Side-chain replacements in a minibinder against a YqcC-like protein

The binder covered a surface of helices and loops on a YqcC-like domain-containing protein from Gammaproteobacteria, where aromatic and aliphatic side chains lay among polar and charged ones. All structures and binding effects described here came from computation alone, with nothing measured.

Target sequence: MVAVLISQPVPTMTSPQNSQALAQAADCVLAVEQAMRDGGLWHTDVPTPAAMASRTPFCADTLAFTEWLQFIFVPRMRELIETGGPLPSASGIAVMAEAKLTGNSSAENLVIEVLAAFDRLVEREAG

Starting sequence of the 89-residue binder: SRLRRRLRRVEKREGKFTKEEYVDRLFDVVDEEYDDPELKEIIEELRKDAKEWAKKVSPKLFFGGMIVFWIEMAVEDAIKEVEEKKAKQ

The predicted pose of the binder on its target:
């Protein structure tokens, strides 16, 4: 434990896979937001602090799935990307989106499609 | 991070473990990574929350990768909470 802080800057600080992966993740996150805005899925009201602080996974007891995407997922992923990662080690958000987005609109289908691309990116980079 | 790699390596064969057993295996890894009693207390609350959620969701949704995703986020938040509390002392 004590030796961790002796690590030096990475001599090969350019990792084409890591930089490319972060750029791809950024594209996915932007596409999720854009699809939601264009399709009327982007909320104007901010959830309460209590709703946002739910300890139920994905705030399933207090937030709609689109609220979780907008107020938790998108901001958290932007922060990870802007700070250089790491990306999550596993992702299955598209499966959750399929279960939660049941209106069968073009906007919902696009969100699912983009989230599937995000899931594939995360799984590829983790493996 | 070391935690992320360890979580990915926990065996998740759907037919081998129940959802609750898989949650416990993931959280045993998390618990091993940290010694702080205050953090361990929060980790145990998160374990309980994850098991309650697991009971309510289909196996497809549960084993689809979202529980590991959520654990990573929740543990990072817990660490920040404990660190901020100590910084005020």
């Amino acid at each position: 434990m004590v030796a961790v802080l002796i690590s030096q800057p990475v001599p090969t600080m350019t990792s084409p896979q890591n930089s490319q992966a972060l750029a791809q993740a950024a594209d996915c996150v932007l596409a999720v937001e854009q699809a939601m805005r264009d399709g009327g899925l982007w909320h104007t009201d901010v959830p309460t602090p209590a709703a946002m602080a739910s300890r139920t996974p994905f705030c399933a007891d207090t937030l709609a799935f689109t609220e979780w995407l907008q107020f938790i997922f998108v901001p958290r992923m932007r922060e990870l990307i802007e700070t250089g990662g790491p990306l999550p080690s596993a992702s299955g958000i598209a499966v959750m989106a399929e279960a939660k987005l049941t209106g069968n609109s073009s906007a919902e289908n696009l969100v699912i499609e983009v989230l599937a691309a995000f899931d594939r990116l995360v799984e590829r980079e983790a493996g | 991070s070391r935690l992320r790699r360890r979580l990915r390596r926990v065996e998740k064969r759907e037919g081998k473990f129940t959802k609750e057993e898989y949650v416990d295996r993931l959280f045993d890894v998390v618990d091993e990574e940290y010694d702080d009693p205050e953090l361990k207390e929060i980790i145990e609350e998160l374990r309980k929350d994850a098991k309650e959620w697991a009971k309510k969701v289909s196996p497809k949704l549960f084993f689809g990768g979202m529980i590991v995703f959520w654990i990573e986020m929740a543990v990072e938040d817990a660490i920040k909470e404990v660190e901020e509390k100590k910084a005020k002392q």

The binder's fourth helix lay across this surface, with Phe69 against target Trp68, Phe73, Met77, Pro88 and Ile93, and Glu72 hydrogen-bonded to target Ser89. Its first helix met the Pro86–Ser89 loop, and its third met the Arg55–Phe58 loop. Each mutant was compared with the baseline, the best design up to that point.

The first mutant, E45D with E72L, was a large setback for predicted binding. Binder Asp45, in the third helix, formed a salt bridge with target Arg55, but Leu72 could not reproduce the glutamate's hydrogen bonds to the side chain and backbone of target Ser89. Binder Phe69 also lost target Trp68 and Phe73. Removing the polar link may have unsettled the neighbouring hydrophobic contacts.

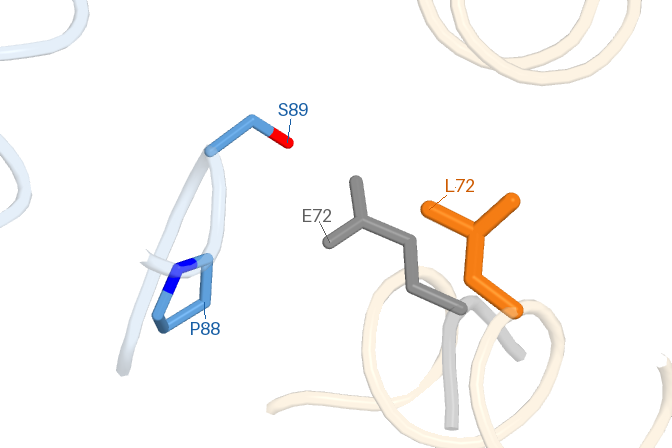
E72L near target Pro88 and Ser89, with the old side chain in gray, the new one in orange and target residues in blue. Each close-up shows one of several predicted models, with close polar atoms joined by dashes; only those that persist from model to model count as bonds in the text.

In the L61P and M66I mutant, predicted binding was about as strong as in the baseline. Proline at binder loop position 61 gave up leucine's contacts with target Val95 and Met96. In the fourth helix, Ile66 kept methionine's partners, target Phe58, Gly92, Ile93 and Met96, suggesting that a branched hydrophobic side chain could also fill this site.

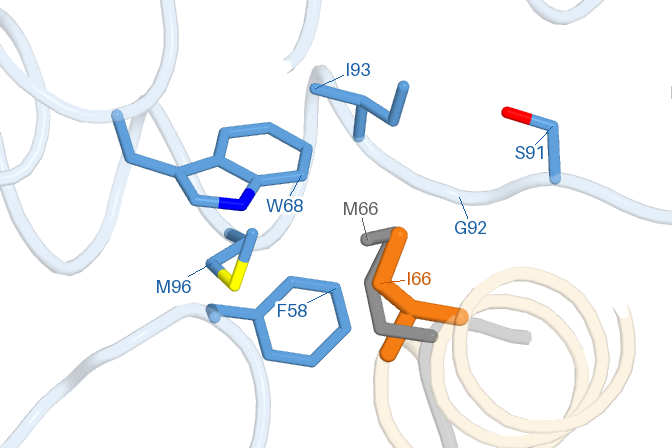
M66I among target Phe58, Gly92, Ile93 and Met96.

With G65N and E72S, the modelled hold on the target was far looser. Binder Asn65, like the glycine before it, only grazed target Ala90, Ser91 and Gly92. Ser72 was probably too short to reach target Ser89, and the hydrogen bonds disappeared. Binder Lys80 also came near target Arg76, a potentially repulsive pairing.

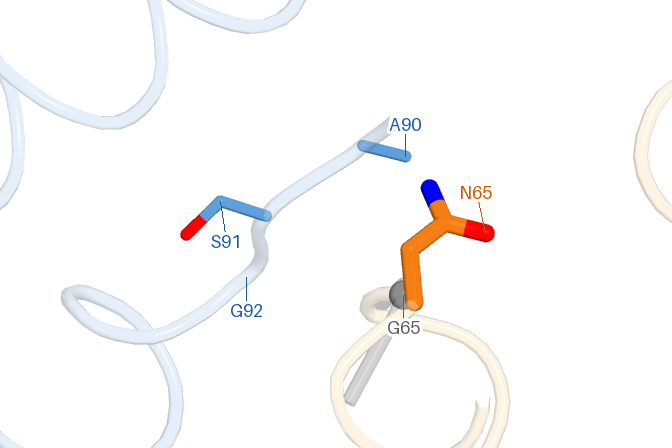
G65N beside target Ala90, Ser91 and Gly92.

R4F with R8Y, both in the first helix, amounted to a predicted setback. Binder Arg4 had rested against target Pro86 and Ser89, whereas Phe4 only brushed Ser89. Tyr8 exchanged contacts with target Ser89 and Ala126 for a hydrogen bond to Glu123. Rigid rings may have followed the target loop less well than flexible arginines, although the two effects could not be separated.

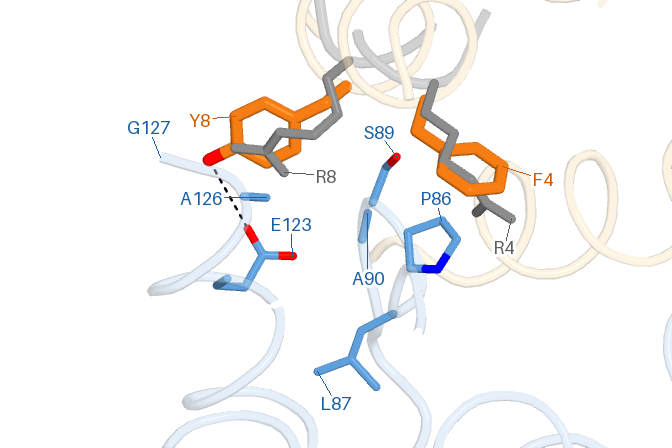
R8Y and R4F near target Pro86, Ser89, Glu123 and Ala126.

The L61N and E72D mutant was predicted to bind more weakly than the baseline. Binder Asn61 left target Val95 and Met96 and made only glancing contact with Ala99, while Asp72 kept the hydrogen bonds to target Ser89. Because proline had shed the same contacts without evident cost, their loss was an incomplete explanation. The polar amide or the shorter acid may have fitted poorly.

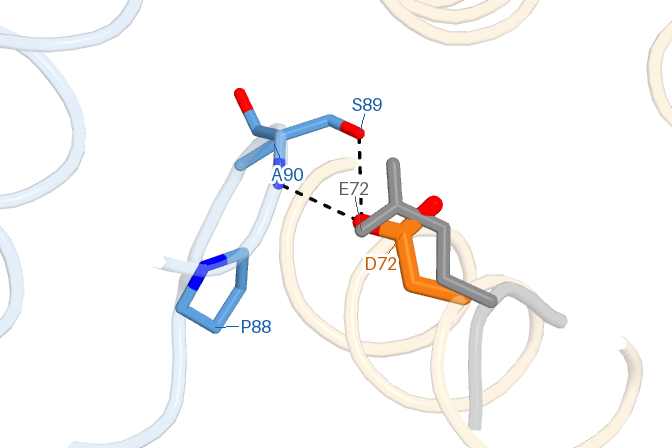
E72D beside target Pro88, Ser89 and Ala90.

R4Y with G64R loosened the computed hold. Binder Tyr4 retained target Ser89 but lost Pro86. At the start of the fourth helix, Gly64 had lain just within reach of target Ser91 and Gly92, while Arg64 found no lasting partner, and nearby binder Leu61 lost target Met96. Either a poorly fitting ring or added bulk at the glycine could have been responsible.

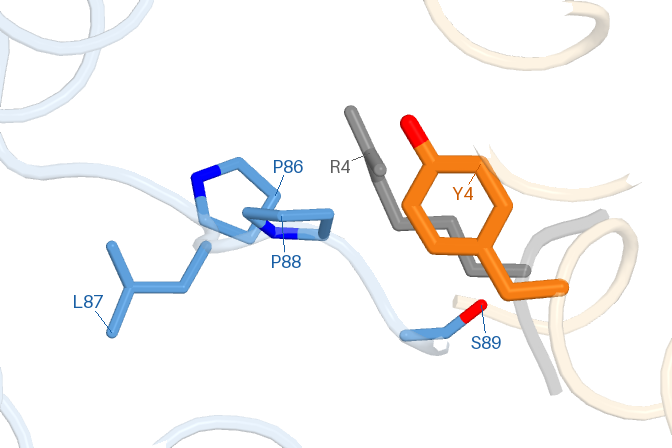
R4Y beside target Pro86, Leu87, Pro88 and Ser89.

For E11Y with F63K, the prediction was an improvement. Binder Glu11, in the first helix, had made no persistent contact, but Tyr11 lay against target Ala90 and Glu123 and hydrogen-bonded to the latter. Removing an acid near Glu123 plausibly helped too. Neither residue at loop position 63 engaged the target consistently. Elsewhere, binder Leu61 gained target Ala99 and Phe69 gained Ser91, while Met66 lost Ile93. Both replacements entered the baseline.

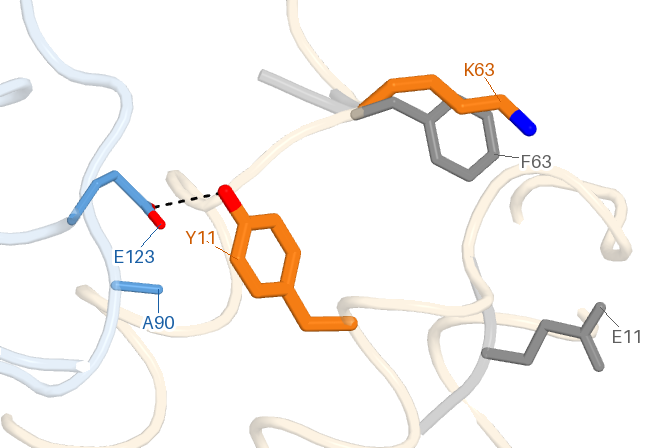
E11Y and F63K with target Ala90 and Glu123, the old binder laid onto the new pose.

In the I42D and E72R mutant, modelled binding was weaker than in this new baseline. Binder position 42, in the third helix, stayed at the fringe of target Arg55. Arg72 abandoned target Ser89, lying instead against Leu80 and hydrogen-bonding to the backbone of Pro86 and Leu87. These contacts apparently did not make up for those of the glutamate.

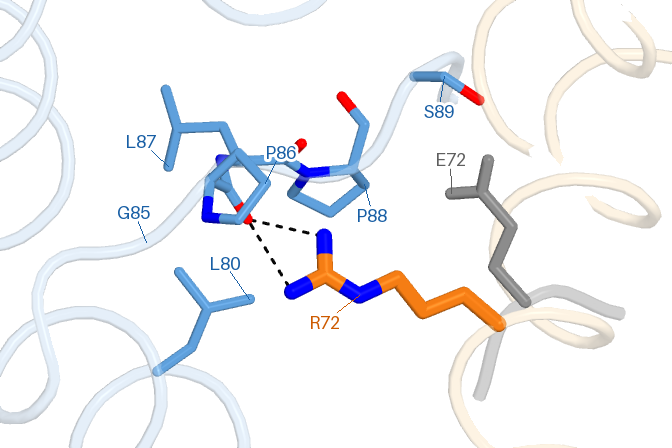
E72R among target Leu80, Pro86, Leu87 and Ser89.

With I67W and F69W in the fourth helix, the predicted hold was looser. Binder Trp67 made fuller contact with target Pro57 than isoleucine had. Trp69 kept target Trp68, Phe73, Met77 and Pro88 but lost Ser91 and Ile93, and binder Trp70 lost target Thr56. The added bulk may have kept the helix from seating properly.

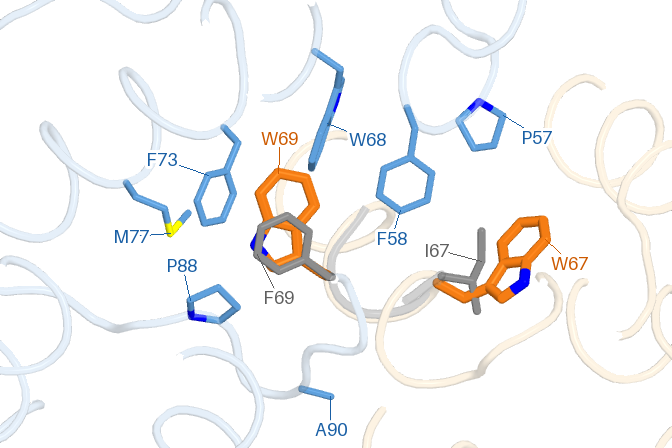
F69W and I67W with target Pro57, Trp68, Phe73, Met77 and Pro88.

R4E with E81D was a setback in the computation. In this baseline, binder Arg4 donated a hydrogen bond to the backbone of target Leu87, which a carboxylate could not do, and Glu4 kept only the Ser89 contact. At the far end of the fourth helix, the shorter Asp81 lost glutamate's salt bridge to target Arg55. Either loss could have contributed.

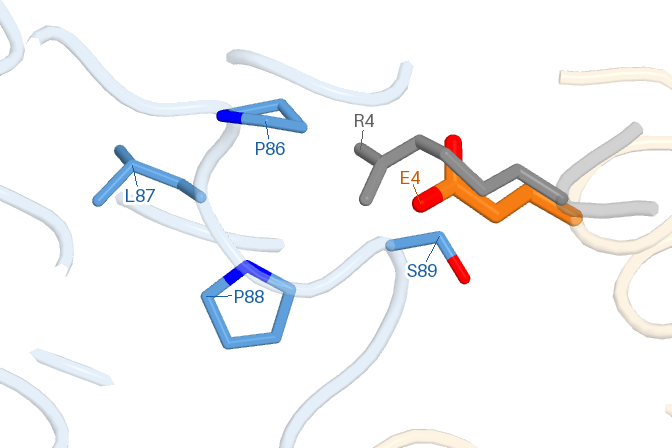
R4E near target Pro86, Leu87 and Ser89.

The R8F and L46F mutant was expected to bind about as strongly as the baseline. Binder Phe8 stayed against target Ser89 and Ala126 but lacked arginine's hydrogen bond to the Ser89 backbone and its salt bridge to Glu123. Phe46, like leucine, leaned on target Arg55. Binder Arg4 and Glu81 also lost contacts, while Met73 gained target Met77, Leu80 and Pro88, perhaps in compensation.

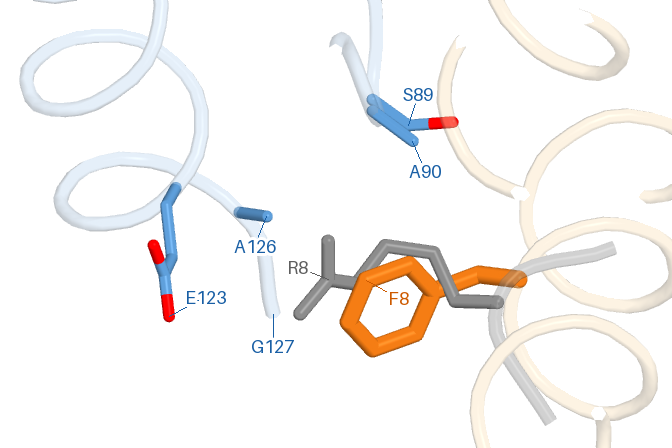
R8F beside target Ser89, Glu123 and Ala126.

R4Q with E45D left the modelled hold neither tighter nor looser. Binder Gln4 lost target Pro86 but retained Ser89 and the hydrogen bond to the Leu87 backbone, suggesting that a flexible donor could suffice without a positive charge. Asp45 preserved the salt bridge that Glu45 made with target Arg55 in this baseline. Its tolerance here pointed to E72L as the likelier cause of the first mutant's decline.

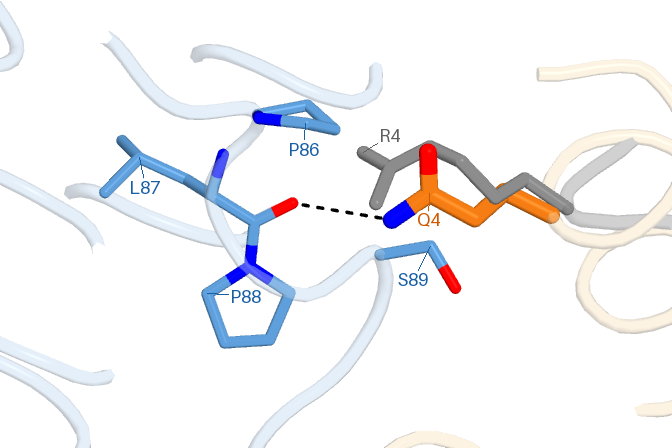
R4Q near target Pro86, Leu87 and Ser89.

Y11K with W53Y was a neutral change for predicted binding. Binder Lys11 kept target Ala90 and met Glu123 with a salt bridge in place of tyrosine's hydrogen bond, so both side chains appeared able to complement that acid. In the third helix, Tyr53 kept tryptophan's contact with target Pro57 and traded Phe58 and Met96 for Ala60.

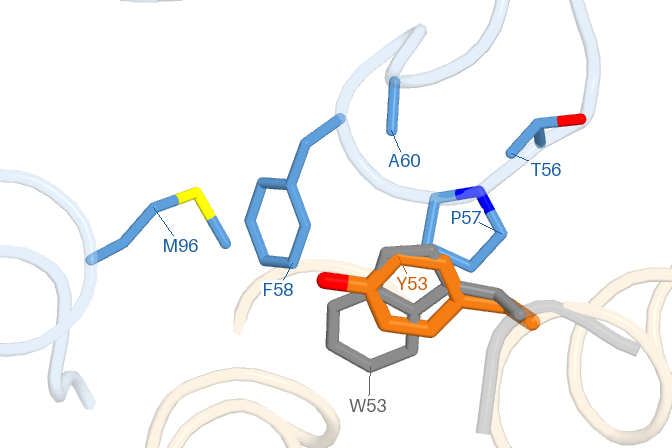
W53Y among target Pro57, Phe58, Ala60 and Met96.

In the L61I and I67M mutant, predicted binding was stronger than in the baseline. Binder Ile61 touched target Met96 and Ala99 just as leucine had. Met67 lost isoleucine's marginal contact with target Pro57, and binder Trp70 lost target Thr56. The contacts did not explain the gain. Both replacements were carried forward.

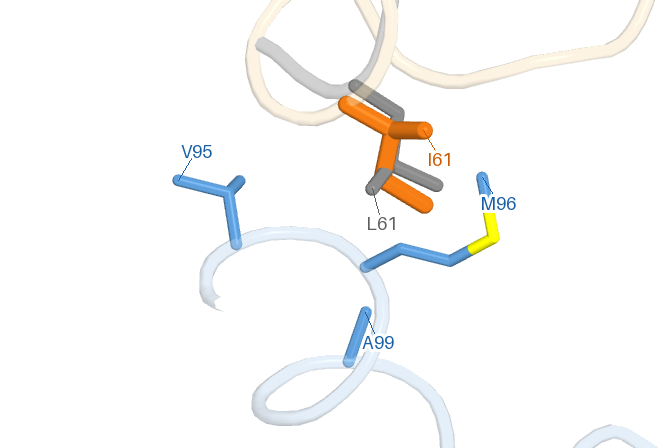
L61I beside target Val95, Met96 and Ala99.

With R8Y and I61M, the computed hold was essentially unchanged. Binder Tyr8 lay against target Ala126 and Gly127, giving up arginine's links to Ser89 and Glu123. Met61 kept target Met96 and reached Lys100 instead of Ala99, and binder Glu76 gained a salt bridge with target Arg76. Tolerance of tyrosine here suggested that R4F had been the more costly partner in the earlier pairing, though the baseline had since changed.

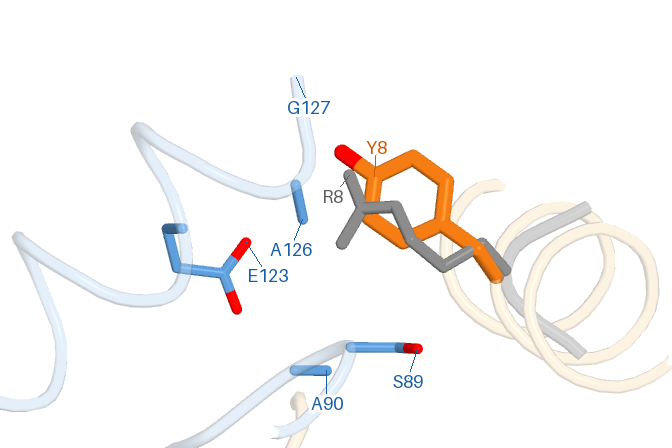
R8Y near target Ser89, Glu123, Ala126 and Gly127.

F69Y with M73I, both in the fourth helix, was predicted to be neutral. Binder Tyr69 retained target Trp68, Met77, Pro88 and Ile93, lost Phe73 and Ser91, and gained Phe58. Ile73 lay along target Arg76 as methionine had, and binder Glu76 again paired with that arginine. The hydrophobic site seemed to accept an added hydroxyl more readily than tryptophan's larger ring system.

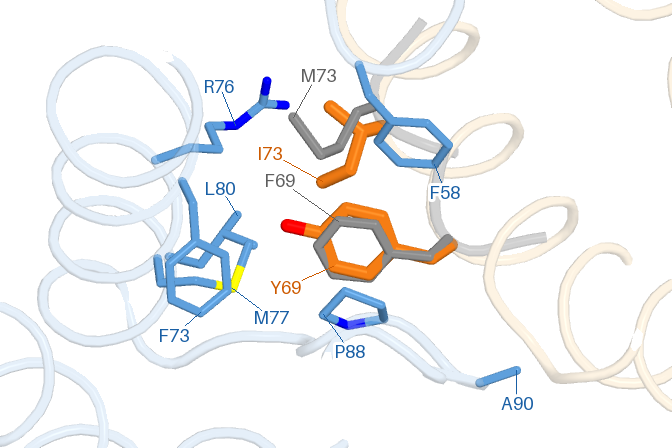
F69Y and M73I with target Phe58, Phe73, Arg76, Met77 and Pro88.

The D49E and I61Y mutant was predicted to bind more strongly than the baseline. In the third helix, binder Glu49 kept aspartate's contact with target Arg55 and added a hydrogen bond to Thr56, plausibly through its longer reach. Tyr61 left target Met96 and spread over Glu98 and Ala99. Binder Lys63 also gained target Val95, and Phe69 gained Phe118. Neither replacement could be credited alone, and both were kept.

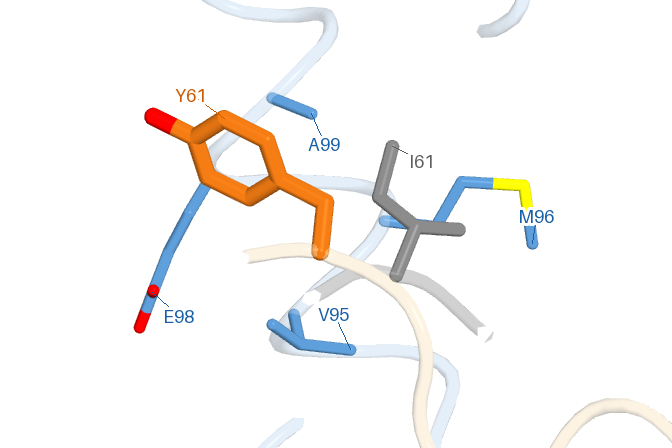
I61Y near target Val95, Met96, Glu98 and Ala99.

This mutant was the best design overall, differing from the start by E11Y, D49E, L61Y, F63K and I67M. Its predicted binding was far better than that of the starting design, and its interface was modelled with confidence.

Final sequence: SRLRRRLRRVYKREGKFTKEEYVDRLFDVVDEEYDDPELKEIIEELRKEAKEWAKKVSPKYFKGGMMVFWIEMAVEDAIKEVEEKKAKQ

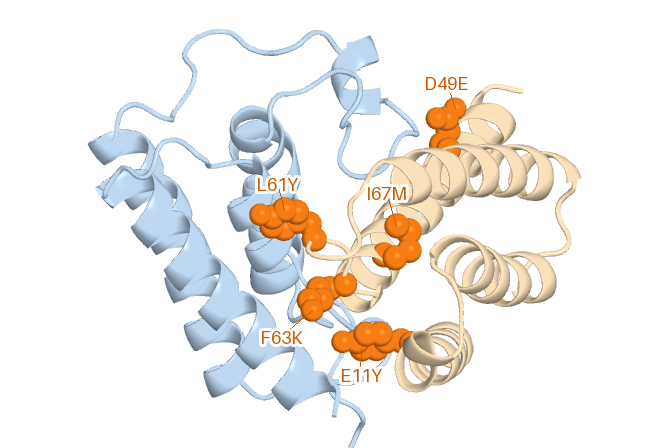
The whole final complex, with the target in pale blue, the binder in pale orange and the side chains that differ from the start as orange spheres.

Although replacements were always tested in pairs, the predictions favored a consistent arrangement. At the centre, they favored phenylalanine or tyrosine at binder position 69 against target Trp68, Met77, Pro88 and Ile93, with methionine or isoleucine at 66 and aromatic residues at 53 and 70 over the target's Pro57 loop. They favored glutamate at binder 72 for target Ser89, since every mutant that altered it fared worse. In the first helix, arginine or glutamine suited position 4 by the target Leu87 backbone, tyrosine or lysine suited 11 by target Ala90 and Glu123, and position 8 accepted arginine or a ring. Acids at binder 45, 49 and 81 suited target Arg55 and Thr56, while the largely nonpolar isoleucine and tyrosine at 61 accompanied gains near target Ala99. The predictions argued against replacing binder Glu72, against rings or an acid at position 4 and against tryptophans at 67 and 69 together, and, less certainly, against enlarging Gly64 or shortening Glu81.